Student: The target is a PqqD family protein from an unclassified Domibacillus: MTTYVRKSEADAVELDGEWIILNMEQYTVTTINEVGGFCWELLRDKQTPESIAQAVMKEYDTQGRAVEADIEEFLAHLSRCELVDYERE

The starting nanobody, numbered sequentially along its chain, is: QVQLVESGGGLVQAGGSLRLSCAASGIIVSNATMAWYRQDPGKQRALVARILIKGKTNYDDSVKGRFTISRDNAKNTVHLQMNSLKPEDTAVYYCNAEEMFRSPGYWGQGTQVTVSS

Structure prediction before any mutation:
């Protein structure tokens, strides 16, 4: 089980449904969409892919689709961009 | 496979109206952020209108009040109603769909809109 939390040096602004995340140490800019921004807000606290998936399915009509694989890919993307810390247990 | 097929473009006189349609297959329009972009010759595509999964809409300032984006979930189609058209609205218009975590998503082939003075 892997937990994720956003890095303290990453901060974001939301503009009309798009989110722009600035990493203040790397001086990089990453954009994510509406649902990514919802997940980014959850990452203020430690989360698992499962806990994020449950929150996404509660907030959005996924029409019964399991979204955990999409969230794992999204978290992997954030990790490659040095926007989250993670810890395996 | 995801396909987005635009229609409804054409030639119209200034002050006229057109209704663009984007028929989607392989994706459900109510589960995606849908948008219309336009591209002038030699320029990058620019956002015209967006409708978020939750239904909130955003418009470029130059079209606000004249253009309306909407979804028809029963037909799995997104529309752009374009009123009070101006010659500067002449462009190729593209439909874009972004599933929850996929950016830049999927694009249609584009439809030409030409507004004559």
């Amino acid at each position: 089980m892997t937990t994720y939390v956003r890095k303290s040096e990453a901060d974001a602004v939301e503009l009309d449904g798009e989110w722009i995340i600035l990493n203040m140490e790397q001086y990089t800019v990453t954009t994510i969409n509406e649902v990514g921004g919802f997940c980014w807000e959850l990452l203020r606290d430690k989360q698992t892919p499962e806990s994020i998936a449950q929150a996404v399915m509660k907030e959005y009509d996924t029409q019964g689709r399991a979204v955990e694989a999409d969230i794992e890919e999204f978290l992997a993307h954030l990790s490659r961009c040095e926007l989250v810390d993670y810890e395996r247990e | 496979q995801v396909q987005l097929v635009e229609s409804g473009g054409g030639l119209v006189q200034a002050g006229g109206s057109l209704r663009l349609s984007c028929a989607a297959s392989g994706i459900i329009v109510s589960n995606a952020t849908m948008a219309w972009y336009r591209q002038d010759p030699g320029k990058q595509r620019a956002l015209v209108a967006r409708i978020l999964i939750k239904g909130k809409t955003n418009y470029d300032d130059s079209v606000k009040g004249r253009f309306t984006i909407s979804r028809d979930n029963a037909k799995n189609t997104v529309h752009l109603q374009m009123n009070s058209l101006k010659p500067e609205d002449t462009a190729v218009y593209y439909c874009n769909a972004e599933e929850m975590f996929r950016s830049p998503g999927y694009w249609g082939q584009g439809t030409q809109v030409t507004v004559s003075s």

Tutor: All structures and binding outcomes here come from computation, not measurement.

Student: N58F in the binder: keep or toss, binding-wise?

Tutor: Keep; predicted binding improves greatly. N58, in CDR2, rests against the target's D16, while phenylalanine covers both D16 and G17. Glycine leaves its backbone exposed, which probably suits a flat ring. The binder's R50 also gains a hydrogen bond to the D16 backbone and contact with G17, and its I53 settles against the target's E34. N58F is carried forward.

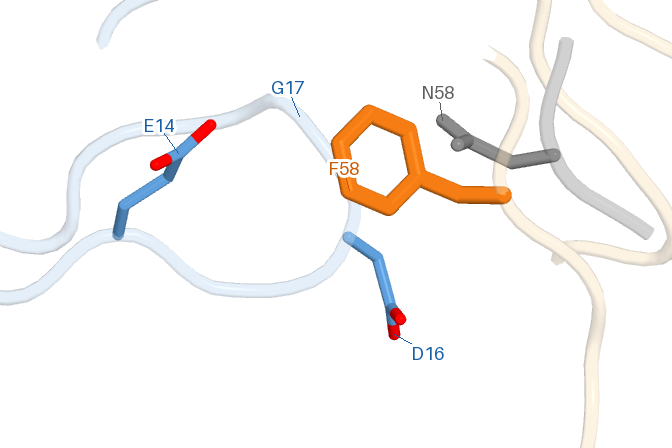
N58F near target E14, D16 and G17, with the old side chain gray, the new one orange and target residues blue. Throughout, dashed lines are the polar contacts of just the one model drawn; some don't hold up in repeat predictions, and the text doesn't count them.

Student: If F101L is added, would you call the result a stronger or weaker binder?

Tutor: Stronger, by prediction. F101 in CDR3 lies against the target's V35, G36, C39, D70, I71 and F74, a largely hydrophobic patch on its helices. Leucine keeps all of these except G36. A smaller, more flexible hydrophobic side chain may fit more comfortably, though the contacts alone don't explain the gain. F101L stays.

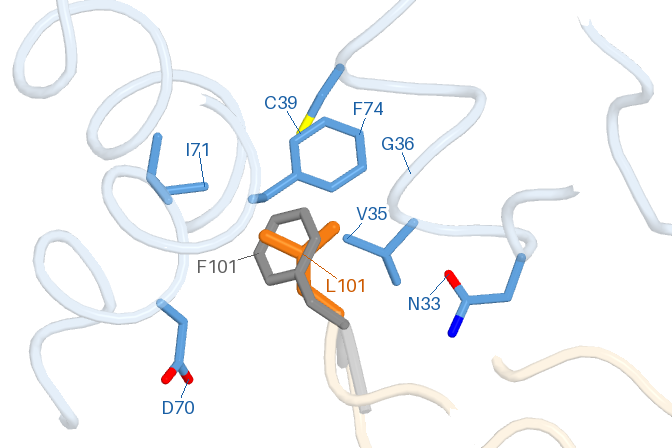
F101L with target V35, G36, C39, D70, I71 and F74.

Student: Does the S30R/E98S mutant show enhanced affinity over the best design so far?

Tutor: No, predicted affinity is diminished. In CDR1, S30 has no stable partner, and arginine forms a salt bridge with the target's D61. In CDR3, position 98 hydrogen-bonds to the target's N33 as either glutamate or serine, but the binder's M100 loses contact with V35. This mutant alone can't tell us which substitution is responsible, and neither is kept.

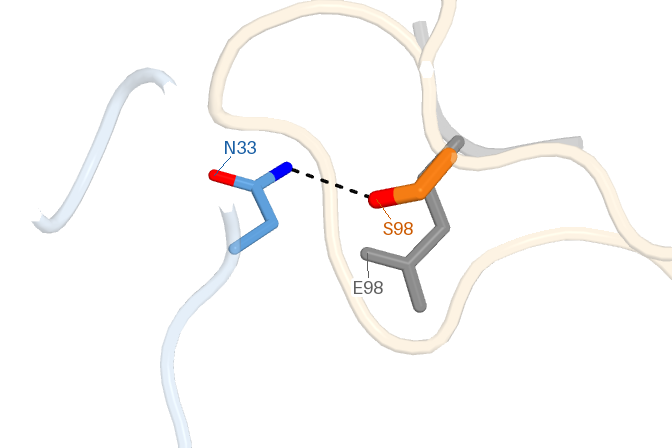
E98S beside target N33.

Student: Up, down, or flat: binding after A32S/S103Q?

Tutor: Up, in the model. Position 32 in CDR1 makes no consistent contact before or after. In CDR3, S103 only grazes the target's N33, whereas the longer glutamine lies against I32 and N33 and hydrogen-bonds to the N33 backbone. The binder's E99 also gains a salt bridge with the target's R65. Glutamine's reach is a plausible explanation, but an indirect effect of S32 can't be excluded. Both are carried forward.

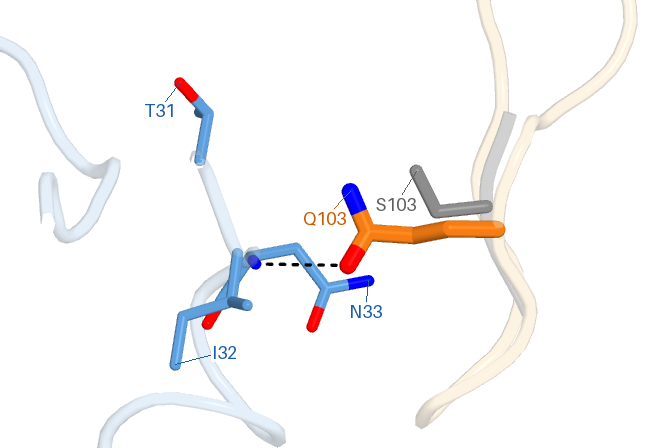
S103Q beside target T31, I32 and N33.

Student: Would S30R alone be preferred over the best design so far for engaging the target?

Tutor: No; neither is predicted to bind better. The binder's S30 now hydrogen-bonds to the target's Q63, and arginine trades that for a salt bridge with D61 in the same loop. One polar contact seems about as good as the other here, so serine stays.

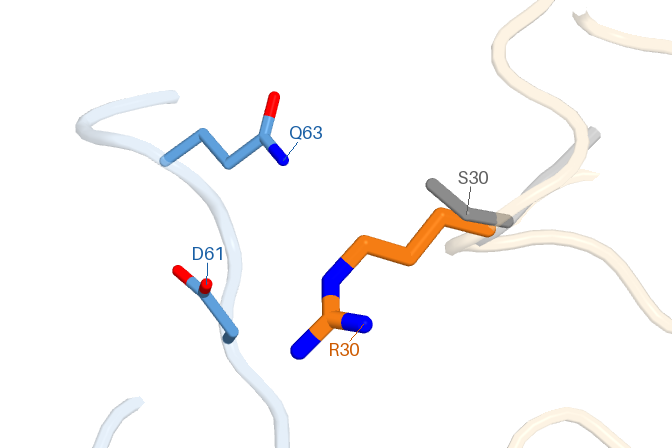
S30R near target D61 and Q63.

Student: And N31Q, keep or toss?

Tutor: Either; computed binding is about the same. N31 in CDR1 hydrogen-bonds to the backbone of the target's D61. Glutamine, with the same amide on a longer arm, bonds to R65 instead. This looks like another even exchange, and we continue with N31.

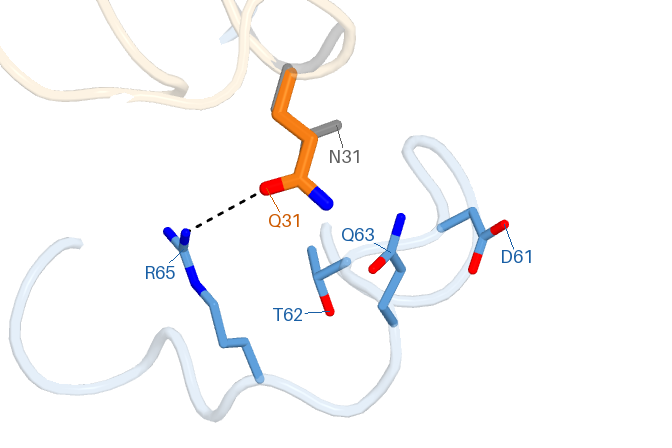
N31Q alongside target D61, T62, Q63 and R65.

Student: With E98S by itself, is the binder stronger or weaker?

Tutor: Weaker, the prediction says. Serine retains the hydrogen bond to the target's N33, but other CDR3 contacts suffer. R102 no longer rests against the target's D70, and Q103 loses both its contact with I32 and its bond to the N33 backbone. I infer that glutamate helps hold the loop in its binding shape, so E98 remains.

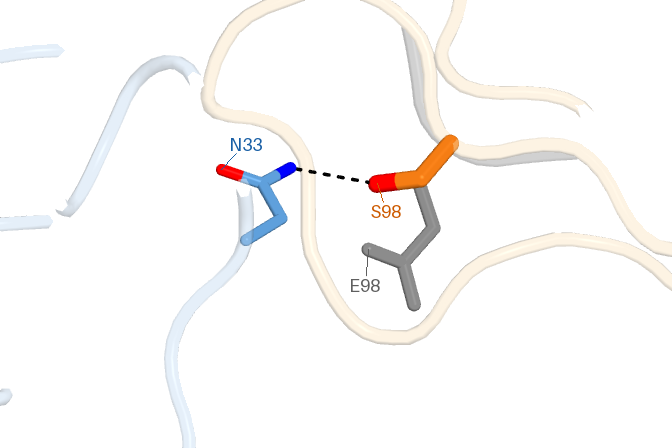
E98S with target N33.

Student: Does F58Y enhance affinity over the best design so far?

Tutor: No, modelled affinity is comparable. Tyrosine preserves the packing on the target's D16 and G17 and adds a hydrogen bond to E14. The ring appears to be what matters, while the extra bond may only repay the cost of taking polar groups out of water. F58 stays.

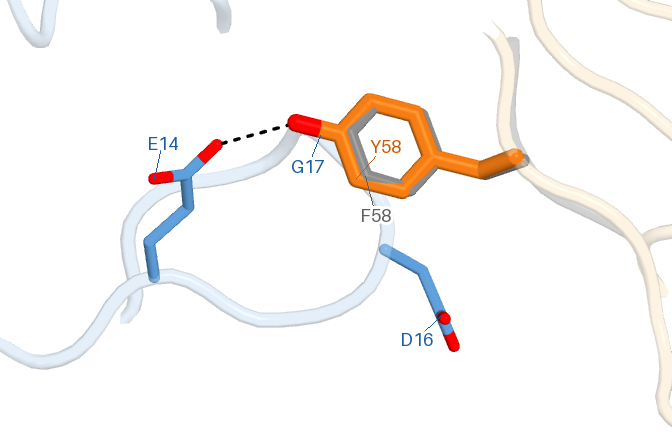
F58Y near target E14, D16 and G17.

Student: Is binding up, down, or flat after S30R/T33D?

Tutor: Flat, as computed. This time R30 both forms the salt bridge with the target's D61 and keeps the hydrogen bond to Q63. T33 in CDR1 hardly reaches the target's E34. Aspartate hydrogen-bonds to that residue's backbone, but also brings two negative charges close together. The gains and the repulsion may cancel, and the pair isn't adopted.

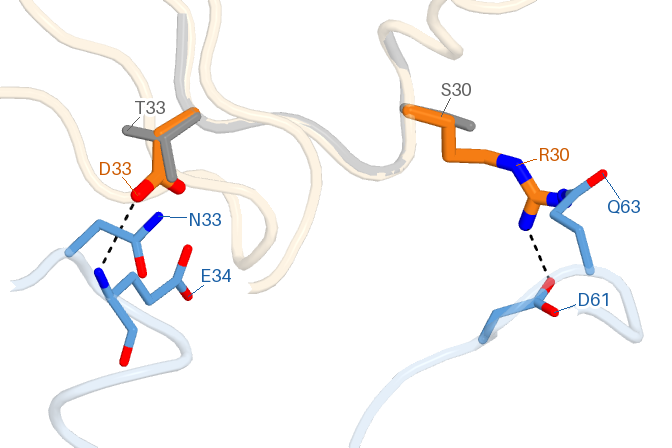
S30R/T33D with target N33, E34, D61 and Q63.

Student: Would you prefer the P104V mutant to the best design so far for engaging the target?

Tutor: No, it is predicted to bind far worse. Neither proline nor valine at this CDR3 position has a lasting target contact, yet the preceding residues rearrange. L101 gains the target's D70 but loses C39, R102 loses its packing on D70, and Q103 loses its packing on N33, although both R102 and Q103 make new hydrogen bonds to N33. Proline restricts the backbone, so it probably helps set the loop's shape. It stays.

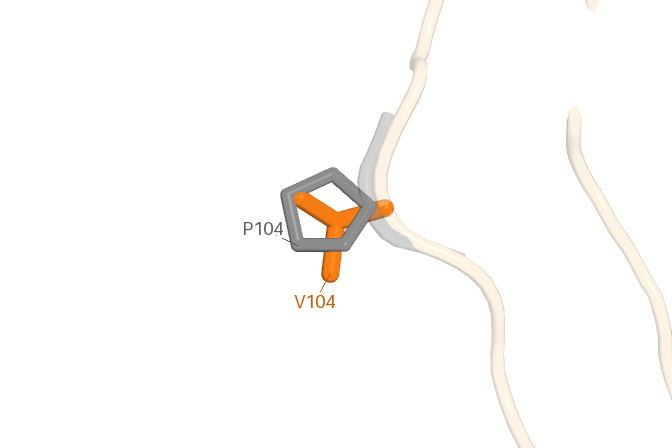
P104V, with no target residue close enough to be drawn.

Student: What about S30R/E98S on the current design: keep or toss?

Tutor: Toss; predicted binding worsens. R30 merely leans on the target's Q63, where serine makes a hydrogen bond. S98 still bonds to N33, but the binder's R102 and Q103 lose the same contacts as with E98S alone. Since S30R alone is neutral and E98S alone is harmful, E98S is the likely cause.

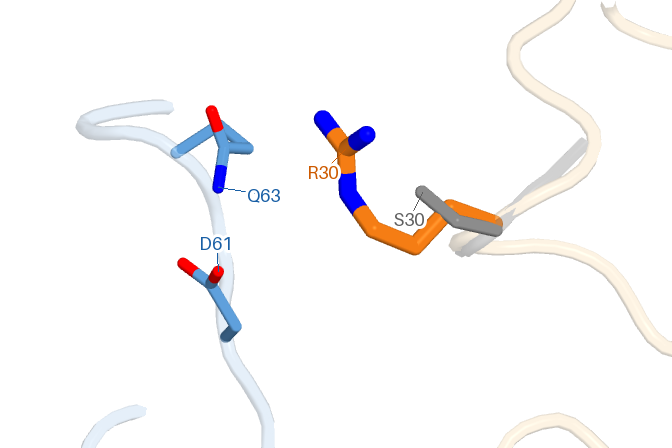
S30R near target D61 and Q63.

Student: Would L52G/F58V make a stronger or weaker binder?

Tutor: A weaker one, in the model. L52 in CDR2 spans the target's G17 and E34, while glycine scarcely touches E34. Valine at 58 keeps D16 but gives up G17. Other packing goes too: the binder's framework residue L47 on D16, R50 on G17 and I53 on E34. Shrinking both side chains probably leaves this surface poorly covered, though their separate shares are unknown. Neither is kept.

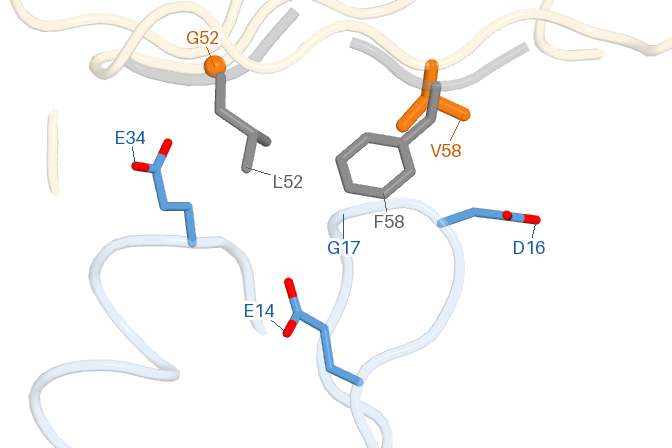
L52G/F58V with target E14, D16, G17 and E34.

Student: Does R50Q show enhanced affinity over the best design so far?

Tutor: No, it is expected to be diminished. R50 in CDR2 forms a salt bridge with the target's E18, hydrogen-bonds to the D16 backbone and lies along G17 and E18. Glutamine only brushes D16, and the binder's L47 loses D16 too. This acidic stretch seems to need arginine's length and positive charge, so R50 remains.

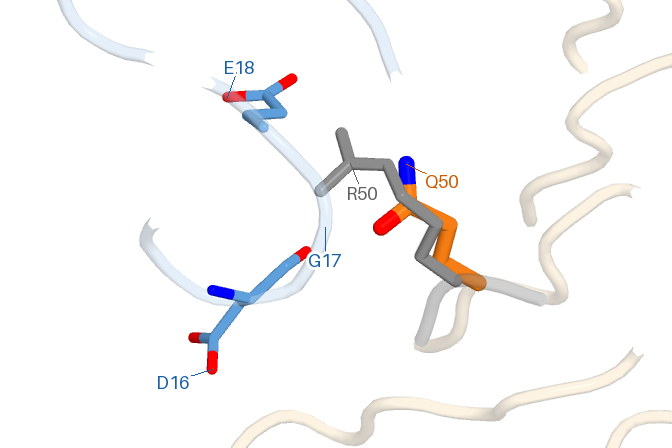
R50Q beside target D16, G17 and E18.

Student: Up, down, or flat for L101P?

Tutor: Sharply down, by prediction. Proline touches the same target residues as leucine: V35, C39, I71 and F74. Around it, however, the binder's M100 moves from V35 to D70, R102 picks up E73 and F74, K54 loses its backbone hydrogen bond to E34, and L47 loses D16. Proline's constrained backbone may distort CDR3 and shift the whole binder. Leucine stays.

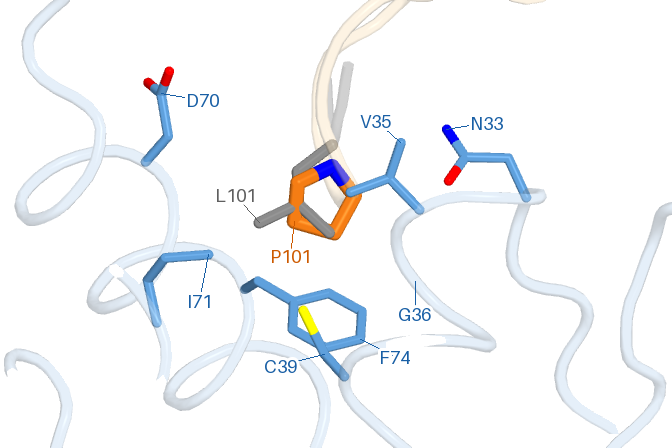
L101P with target V35, C39, I71 and F74.

Student: Is R50P/I53L preferable to the best design so far for engaging the target?

Tutor: No, its modelled binding is much worse. P50 makes only a glancing contact with the target's D16, giving up arginine's salt bridge, hydrogen bond and packing. L53 in CDR2 keeps isoleucine's backbone bond to E34 and its packing on E34 and Y60, and adds V35. Elsewhere, the binder's L47 loses D16, K54 its backbone bond to E34, and Q103 its contact with I32. Given R50Q, I suspect position 50, but I53L isn't tested alone. Both are dropped.

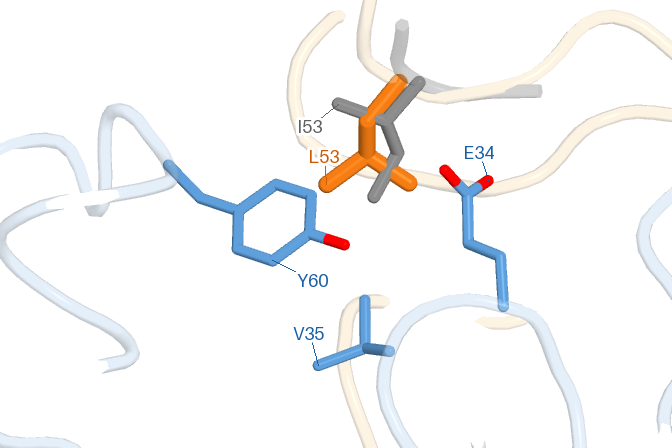
I53L near target E34, V35 and Y60.

Student: T33K/M100T: keep or toss?

Tutor: Toss; predicted binding worsens greatly. Beforehand, the binder's T33 just skims the target's E34, while M100 hydrogen-bonds through its backbone to N33 and nestles against V35 and Y60. The mutant can't be placed on the target with confidence, so its contacts are unknown. Lysine might crowd the interface, or threonine might be too short and polar to replace methionine, but both ideas are conjecture.

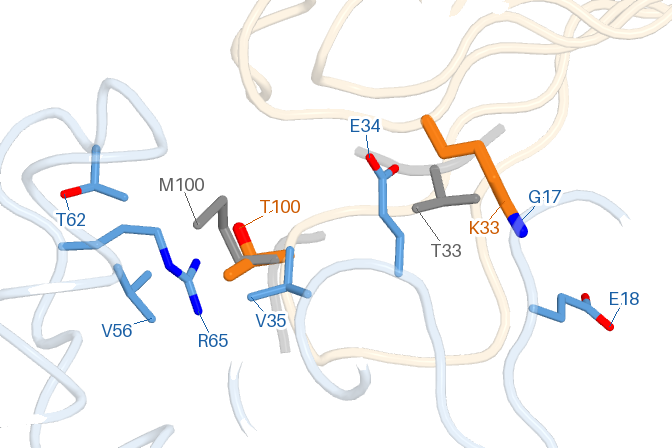
T33K/M100T with target G17, E18, E34, V35, V56, T62 and R65.

Student: If L52F is made, is the result stronger or weaker?

Tutor: Much weaker, according to the prediction. Phenylalanine touches the target's G17 and E34 just as leucine does, and the binder's K56 gains a salt bridge with E14. But L47 loses D16 and R50 loses G17. The ring may be too bulky here, nudging its neighbours off the target loop, so L52 stays.

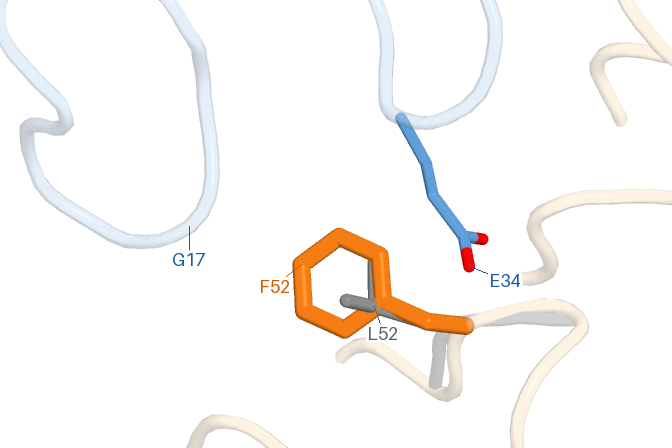
L52F with target G17 and E34.

Student: Which design is best overall?

Tutor: The one carrying A32S/N58F/F101L/S103Q. It is predicted to bind far better than the start, with a confidently modelled interface: QVQLVESGGGLVQAGGSLRLSCAASGIIVSNSTMAWYRQDPGKQRALVARILIKGKTFYDDSVKGRFTISRDNAKNTVHLQMNSLKPEDTAVYYCNAEEMLRQPGYWGQGTQVTVSS

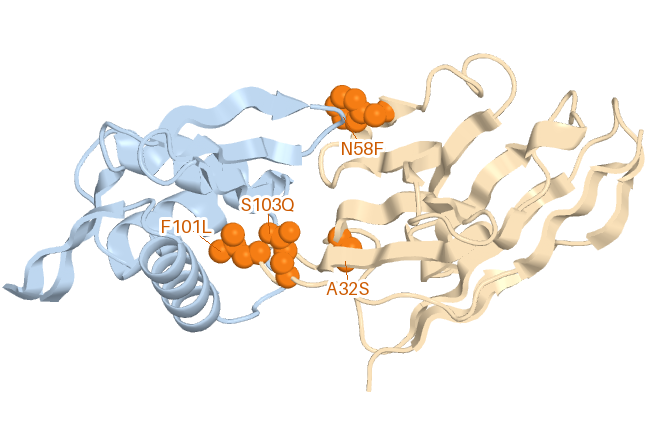
The final complex, with the target pale blue, the binder pale orange and side chains that differ from the start as orange spheres.

Student: So what does this target want from a binder?

Tutor: Around the target's D16, G17 and E18, the predictions favor a long, positive arginine at binder position 50, a medium-sized leucine at 52 and an aromatic ring, phenylalanine or tyrosine, at 58. Nearby, the binder's I53 and K54 hold the target's E34 and Y60, and K54 pairs with E59, though neither is varied alone.

For the hydrophobic patch of V35, C39, I71 and F74, they favor leucine at 101, with M100 alongside. Around the target's N33, they favor glutamate at 98 and glutamine at 103, the latter tested only together with S32. P104 appears to support that loop without touching the target.

They disfavor shortening 98 to serine, removing the arginine at 50, putting a ring at 52, shrinking 52 and 58 together, adding proline at 101 or replacing it with valine at 104, and combining T33K with M100T. The polar substitutions tried at 30, 31 and 58 bring no predicted gain, so a new hydrogen bond or salt bridge seems to count for less here than well-fitted packing and an undisturbed CDR3.